Substitutions in a nanobody designed against a Flavobacterium PKD domain-containing protein

The target is a PKD domain-containing protein from Flavobacterium, possibly just one domain of it: MHNSTDTNFPKLMNYSVEYSGTGTLAEVKWNFGDGTTGAGTVVTHMYTAAGTYEAKADVTIKKEGSECTSTLKRTVTVD

The starting nanobody, numbered sequentially rather than by an antibody scheme, is: DVQLQASGGGSVQAGGSLRLSCVASQNIEDFYSMGWYRQVPGSQRERVALIIDGRAYYAGSVEGRFTISRDNAKNSIYLQMNNLKPEDSAVYYCRAIRGREYWGQGTQVTVSS

Predicted complex (target, then binder):
């Protein structure tokens, strides 16, 4: 899980997930910590207020007919 | 797979206007985010305007001068650039996000004083 800010957009946060294992990255679901959600391996989210948020990514990997979902977390601050 | 085609660049004098177009190879109705970036050679690309969830946002340096818009019927987004300044000279790229990110080729904008 990776996040980055944007100098031109103080309340914007870029999020991404990379997977290099032997399975297939089937799904990524996001909770941005402000009551909103998103989907996909790359998302760009605009927060409405400055603050500290806990972002979560639920990553689902398919391998040999099985599924495994892991939750990744990151505390982020936007101005 | 989505392909983006940017066009509409050119040369204008300061104070002039240009309208950039970005046409997608697929319906854009369900795209999460679409936007415009620009880059001067040797520098990082910088985001100048974007649409997220139907709302438009702008970098401070272009706010009030640039307008981003979307036409779902033509699978296109536009950047109307008014009151252009020499510092707006750059290669402009469109970007779209639906599951992953997609980039168009650049279109050159040159503003002479």
């Amino acid at each position: 899980m990776h996040n980055s800010t944007d100098t031109n957009f103080p309340k914007l946060m870029n999020y991404s997930v990379e997977y290099s294992g032997t399975g297939t990255l089937a799904e990524v679901k996001w909770n941005f910590g402000d009551g909103t959600t998103g989907a996909g391996t790359v998302v760009t989210h605009m927060y409405t207020a400055a603050g500290t948020y806990e972002a979560k990514a639920d990553v689902t990997i398919k391998k040999e007919g099985s599924e495994c979902t892991s939750t990744l977390k990151r505390t982020v601050t936007v101005d | 797979d989505v392909q983006l085609q940017a066009s509409g660049g050119g040369s204008v004098q300061a104070g002039g206007s240009l309208r950039l177009s970005c046409v997608a190879s697929q319906n854009i109705e369900d795209f999460y985010s679409m936007g415009w970036y620009r880059q001067v050679p040797g520098s990082q690309r910088e985001r100048v305007a974007l649409i997220i969830d139907g709302r438009a946002y702008y970098a401070g340096s272009v706010e009030g001068r640039f307008t981003i818009s979307r036409d779902n019927a033509k699978n296109s987004i536009y950047l109307q650039m008014n009151n252009l300044k020499p510092e707006d000279s750059a290669v402009y790229y469109c970007r779209a996000i639906r599951g992953r990110e997609y980039w168009g080729q650049g279109t050159q904008v040159t503003v002479s004083s």

Every structure and binding effect described here is computed, and none has been measured.

Round 1. After Y32N/I97Y/R100Q, the binder is predicted to bind more loosely. In the starting design, our first template, Tyr32 of CDR1 packs against the target's Val43 and Thr44 and hydrogen-bonds to the Thr44 backbone. In CDR3, Ile97 rests on the target's Val42, while Arg100 only grazes Thr41 and Val42. The variant cannot be placed reliably, and with three simultaneous substitutions we cannot blame any one of them. The template stays.

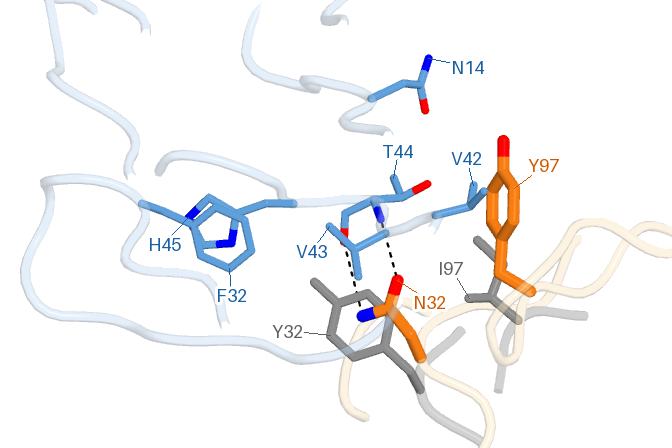
Y32N and I97Y near the target's Val42, Val43 and Thr44, with old side chains in gray, new ones in orange and target residues in blue. Only one of the repeated predictions is pictured each time, with dashes for its possible hydrogen bonds; some don't hold up in repeat predictions, and the text doesn't count them.

Round 2. Judged against the template, the Y32W variant's predicted hold on the target is looser. Tryptophan keeps an aromatic ring but is broader than tyrosine and lacks its hydroxyl. It may fit poorly against the target's Val43 and Thr44 or forfeit the hydrogen bond, though the model is too uncertain to show either. Tyr32 is kept.

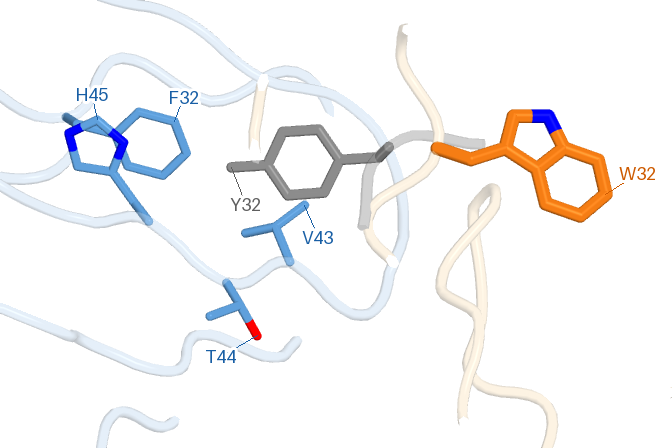
Y32W beside the target's Phe32, Val43, Thr44 and His45.

Round 3. With R100I, the predicted interaction is essentially undisturbed. Arg100 hardly reaches the target's Thr41 and Val42, so exchanging its long, charged side chain for a branched hydrocarbon presumably costs little. The variant has no dependable pose, which makes that reading tentative, and it is not carried forward.

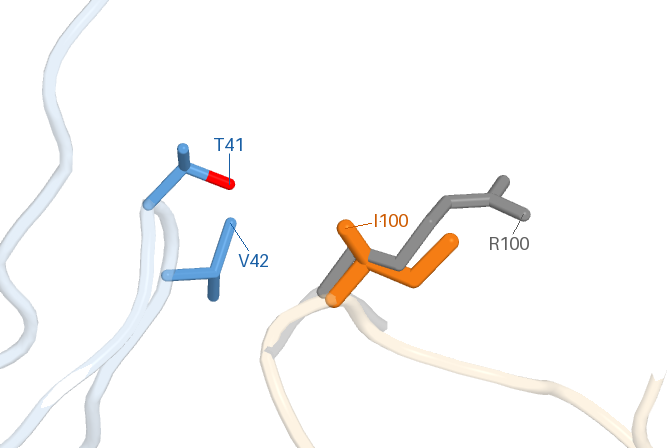
R100I with the target's Thr41 and Val42.

Round 4. The G99D variant is predicted to engage the target less strongly than the template does. Gly99 in CDR3 uses its main chain to hydrogen-bond with the backbone of the target's Thr41 and Val42. Aspartate brings a carboxylate close to this pairing, where it could be costly to strip of water or could compete for the backbone amides. The variant's position is unresolved, so this remains an inference. Gly99 stays.

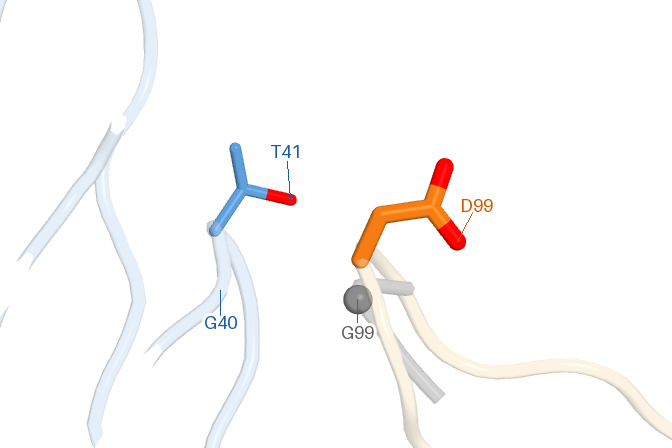
G99D next to the target's Gly40 and Thr41.

Round 5. The modelled interaction between the target and the I52F variant suffers. Ile52 in CDR2 packs on the target's Thr44. Phenylalanine is also hydrophobic, but its rigid ring may be too large or too flat for the space. No trustworthy pose emerges to test the idea, and the template is unchanged.

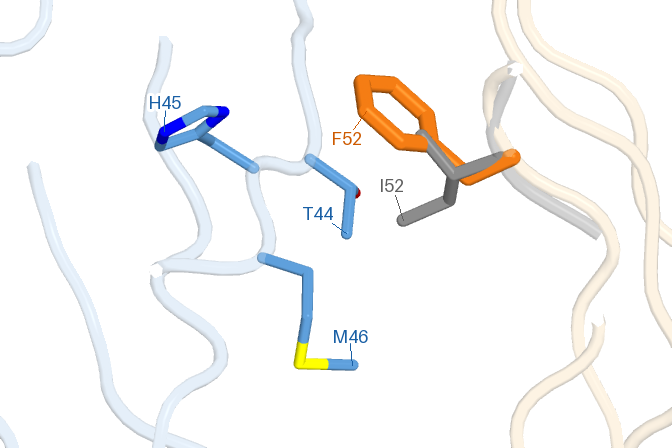
I52F, with the variant laid onto the template's pose, beside the target's Thr44, His45 and Met46.

Round 6. After I52L, the binder is expected to bind more tightly. Leucine keeps the packing on the target's Thr44 and extends it to His45. It has the same volume as isoleucine but branches one carbon farther out, which seems to give a better fit in this setting without the bulk of a ring. The Leu52 variant becomes the template.

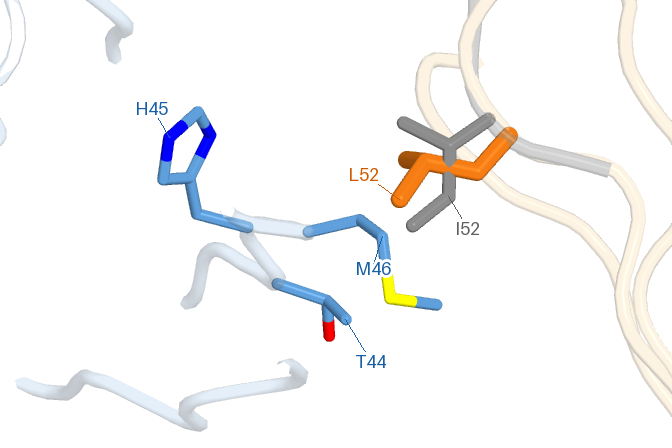
I52L against the target's Thr44, His45 and Met46.

Round 7. Compared with the template, the L52Q variant's computed hold is far looser. Glutamine is not very different in size, but it puts a polar amide where leucine lays hydrocarbon against the target's Thr44 and His45, and the complex no longer settles into a reliable arrangement. Together with the phenylalanine result, this suggests that position 52 needs a medium-sized aliphatic side chain. Leu52 is retained.

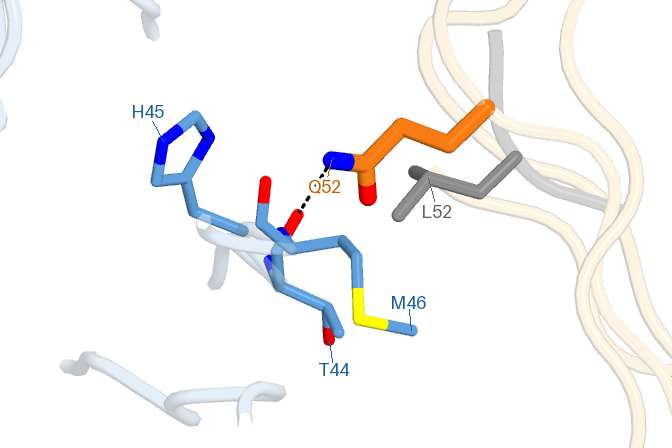
L52Q alongside the target's Thr44, His45 and Met46.

Round 8. With Y32R, the predicted interaction is reinforced. The local contacts do not explain this: the tyrosine's packing on the target's Val43 and Thr44 goes, as does its hydrogen bond, and arginine merely brushes Thr37 and Gly38. Elsewhere, however, the binder's Leu52 now packs on the target's Met46. Removing the ring may let the nanobody seat itself a little differently. Arg32 enters the template.

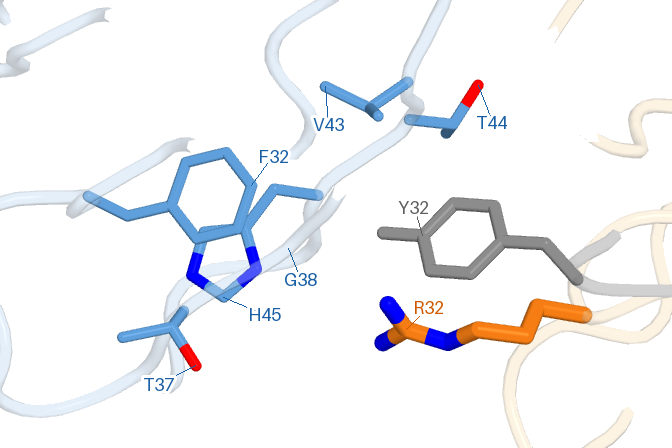
Y32R with the target's Thr37, Gly38, Val43 and Thr44.

Round 9. The L50W variant is expected to engage the target much less strongly than the template. Leu50 in CDR2 packs on the target's Phe9, and in the starting design it also meets Leu12. An indole is far larger and probably crowds this hydrophobic patch, although the variant cannot be positioned well enough to show a clash. We keep Leu50.

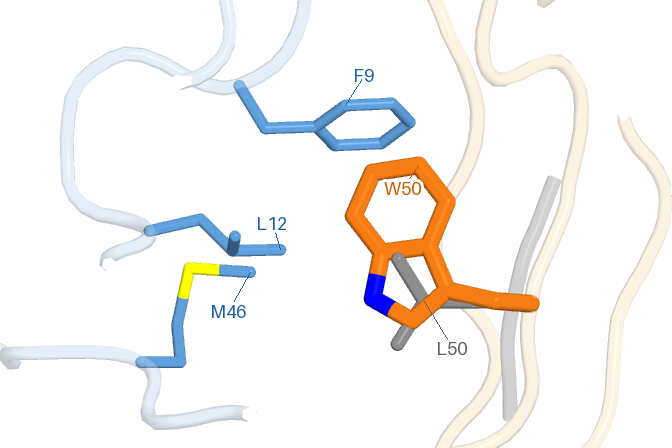
L50W, with the variant superposed on the template's pose, near the target's Phe9, Leu12 and Met46.

Round 10. The computed interaction between the target and the R100N variant is about the same as the template's. Arginine skims the target's Thr41 and Val42, and the shorter, neutral asparagine skims only Thr41. As with isoleucine, losing the positive charge makes little difference, which fits a position at the rim of the interface. The template keeps Arg100.

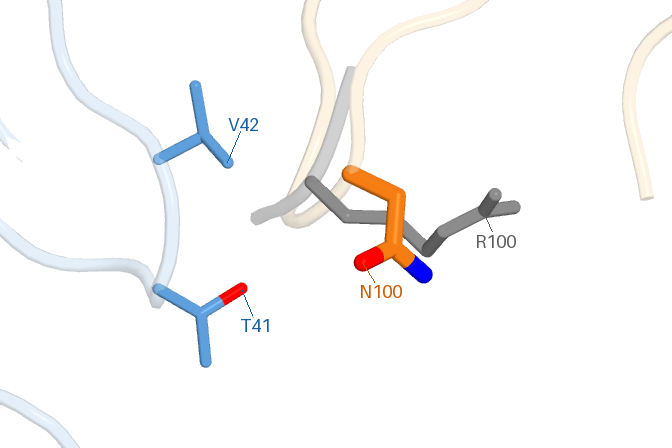
R100N near the target's Thr41 and Val42.

Round 11. After I97M, the binder is predicted to bind more loosely. Methionine keeps isoleucine's packing on the target's Val42 and also reaches Val43, so the contacts alone do not account for the loss. One possibility is that a flexible, unbranched chain pays more to be held still than the stiff, beta-branched isoleucine. Touching more of the target is evidently not enough, and Ile97 stays.

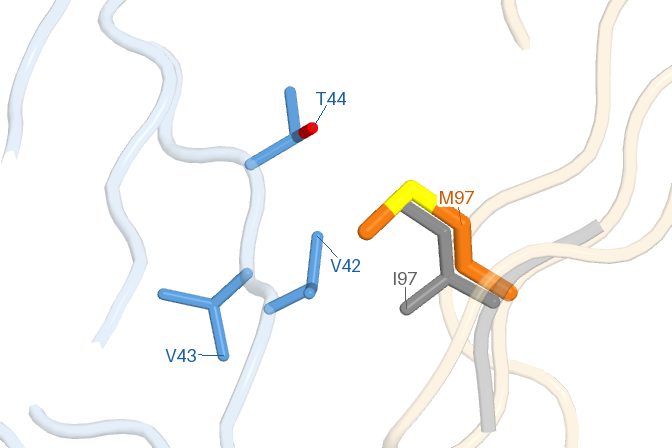
I97M against the target's Val42, Val43 and Thr44.

Round 12. Set against the template, the G99L variant's predicted hold is firmer. The main chain at position 99 still hydrogen-bonds to the target's Thr41, though the bond to Val42 drops out, and the new side chain packs on Ala39 and Gly40. Those small residues leave room that glycine cannot fill. Since leucine is accepted, the trouble with aspartate was probably its charge rather than simply having a side chain. Leu99 is carried forward.

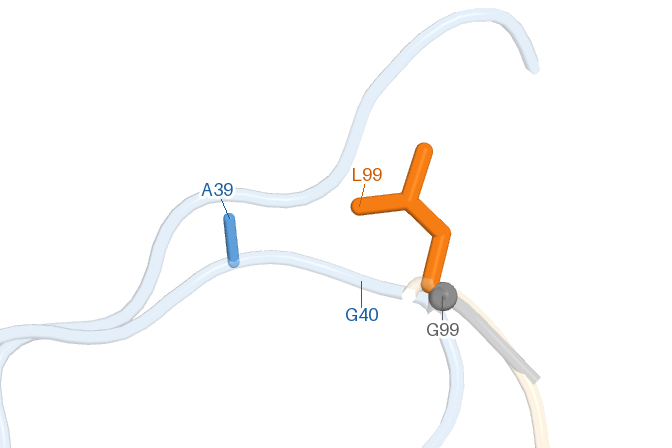
G99L over the target's Ala39 and Gly40.

Round 13. R32N reinforces the modelled interaction. Arginine makes only glancing contact with the target's Thr37, Gly38 and Ala39, whereas asparagine packs on Val43 and hydrogen-bonds to the Thr44 backbone, doing much of the original tyrosine's job with a smaller side chain. The rest of the interface adjusts: the binder's Leu50 regains Leu12, and Leu99 recovers the backbone bond to Val42, while Leu52 loses Met46 and Glu101 loses its packing on Val42. The restored hydrogen bonds plausibly outweigh those losses. Asn32 was also present in round 1, but in another background and with other substitutions, so that result was no verdict on it. It now joins the template.

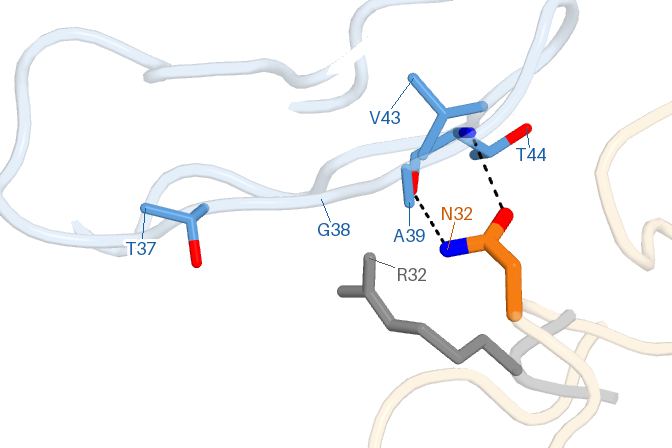
R32N with the target's Thr37, Gly38, Ala39, Val43 and Thr44.

Round 14. The L52I/Y58S/R100N variant is predicted to engage the target more strongly than the template. By now Leu52 packs only on the target's Thr44, and the returning isoleucine covers Thr44, His45 and Met46. At position 58 in CDR2, tyrosine lightly touches the target's Asn8 and Phe9, and serine just Phe9. Asn100 is as peripheral as arginine was, and the binder's Leu50 loses its packing on Phe9. The broader contact at 52 is a tempting explanation, but the substitutions come together, and leucine was preferred there in round 6. The better isomer may depend on the rest of the binder. All three pass into the template.

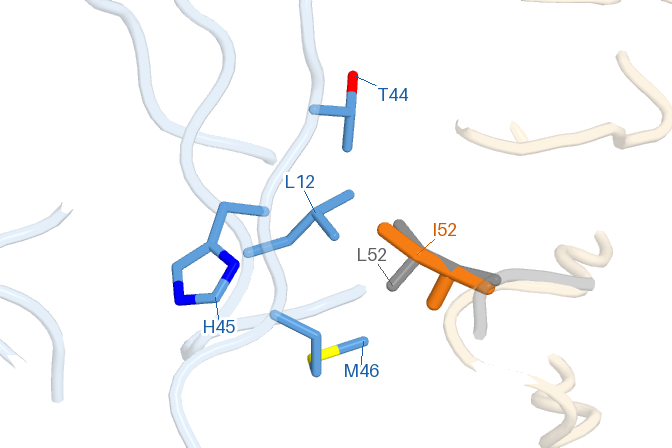
L52I beside the target's Leu12, Thr44, His45 and Met46.

Round 15. The predicted interaction is largely unaffected by S58Q. Serine and glutamine both make only marginal contact with the target's Phe9, so the longer polar side chain apparently finds nothing more to hold. Ser58 remains.

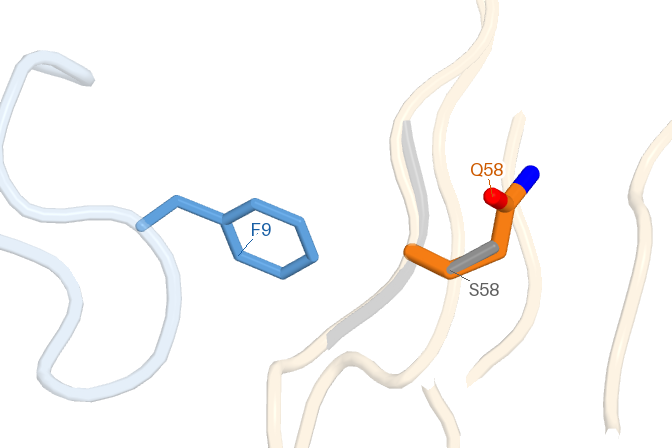
S58Q near the target's Phe9.

Round 16. After S58P, the binder is expected to bind far more loosely. Proline grazes the target's Phe9 just as serine does, and the changes appear elsewhere. The binder's framework residue Glu46 and the backbone of Arg47 both lose their hydrogen bonds to the target's Asn8, and Ile52 comes off His45, with only Leu50's renewed packing on Phe9 in return. Proline restricts the main chain and has no amide hydrogen, so it probably distorts the segment that carries Tyr57 and Ala59 and shifts how the binder sits. The template keeps Ser58.

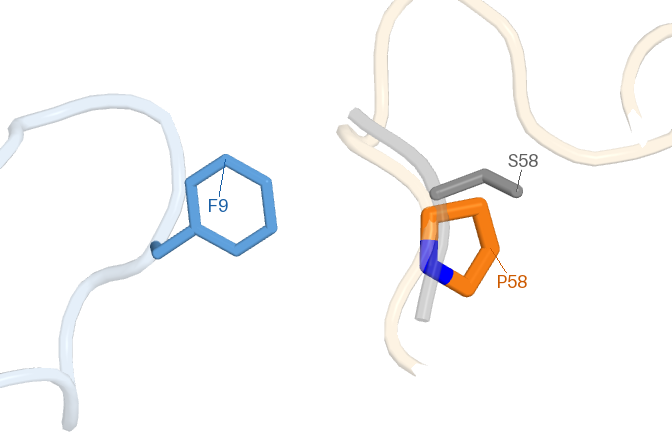
S58P next to the target's Phe9.

Round 17. Relative to the template, the N100D variant's computed hold is neither firmer nor looser. Aspartate, like asparagine, sits at the fringe of the target's Thr41 and Val42. A negative charge that was unfavorable at position 99 is tolerated one residue along, presumably because it can stay in solvent. Asn100 is kept.

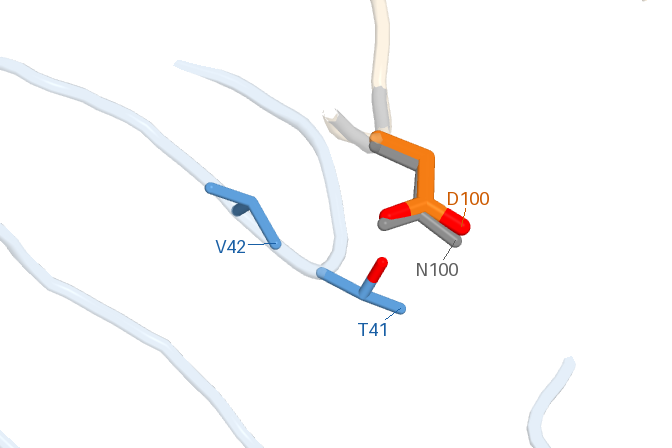
N100D with the target's Thr41 and Val42.

The best design overall is the template from round 14, which differs from the start by Y32N/Y58S/G99L/R100N. It is predicted to bind far better than the starting nanobody, and its interface is modelled with confidence. Its sequence is: DVQLQASGGGSVQAGGSLRLSCVASQNIEDFNSMGWYRQVPGSQRERVALIIDGRAYSAGSVEGRFTISRDNAKNSIYLQMNNLKPEDSAVYYCRAIRLNEYWGQGTQVTVSS

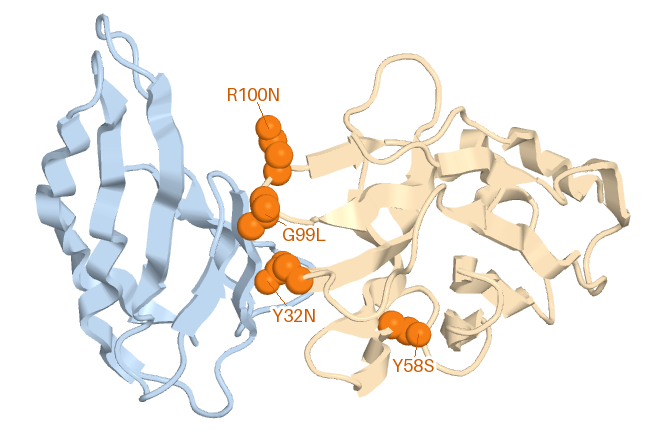
The whole final complex, with the target in pale blue, the binder in pale orange and the side chains that differ from the start as orange spheres.

On this target, the predictions favor a binder that follows the stretch from Ala39 to Met46 with compact aliphatic side chains and hydrogen bonds to the backbone. Binder position 99 does best with leucine, covering Ala39 and Gly40 while its main chain pairs with Thr41 and Val42. Position 97 favors isoleucine against Val42 and Val43. Position 52 wants isoleucine or leucine, depending on context, along Thr44, His45 and Met46. At position 32, the preferred residue is asparagine, a small polar side chain that reaches the Thr44 backbone.

The other part of the site lies around the target's Asp6, Asn8, Phe9, Leu12 and Asn14. Here the binder's Arg47 forms a salt bridge with Asp6, hydrogen-bonds to Asn8 and Asn14, and packs on Phe9 and Leu12, while Glu46 also bonds to Asn8. Tyr57 lies on Phe9 and Met46, Ala59 on Asn8 and Phe9, and Leu50 on Leu12. Of these binder residues only Leu50 was varied, so the case for keeping the others rests on their modelled contacts.

The predictions argue against tryptophan at binder positions 32 and 50, phenylalanine or glutamine at 52, methionine at 97 and aspartate at 99. Position 100 appears indifferent to the side chains tried there singly, and position 58 accepts serine or glutamine alike, but proline at 58 is best avoided, since even a peripheral residue can upset the interface through its backbone.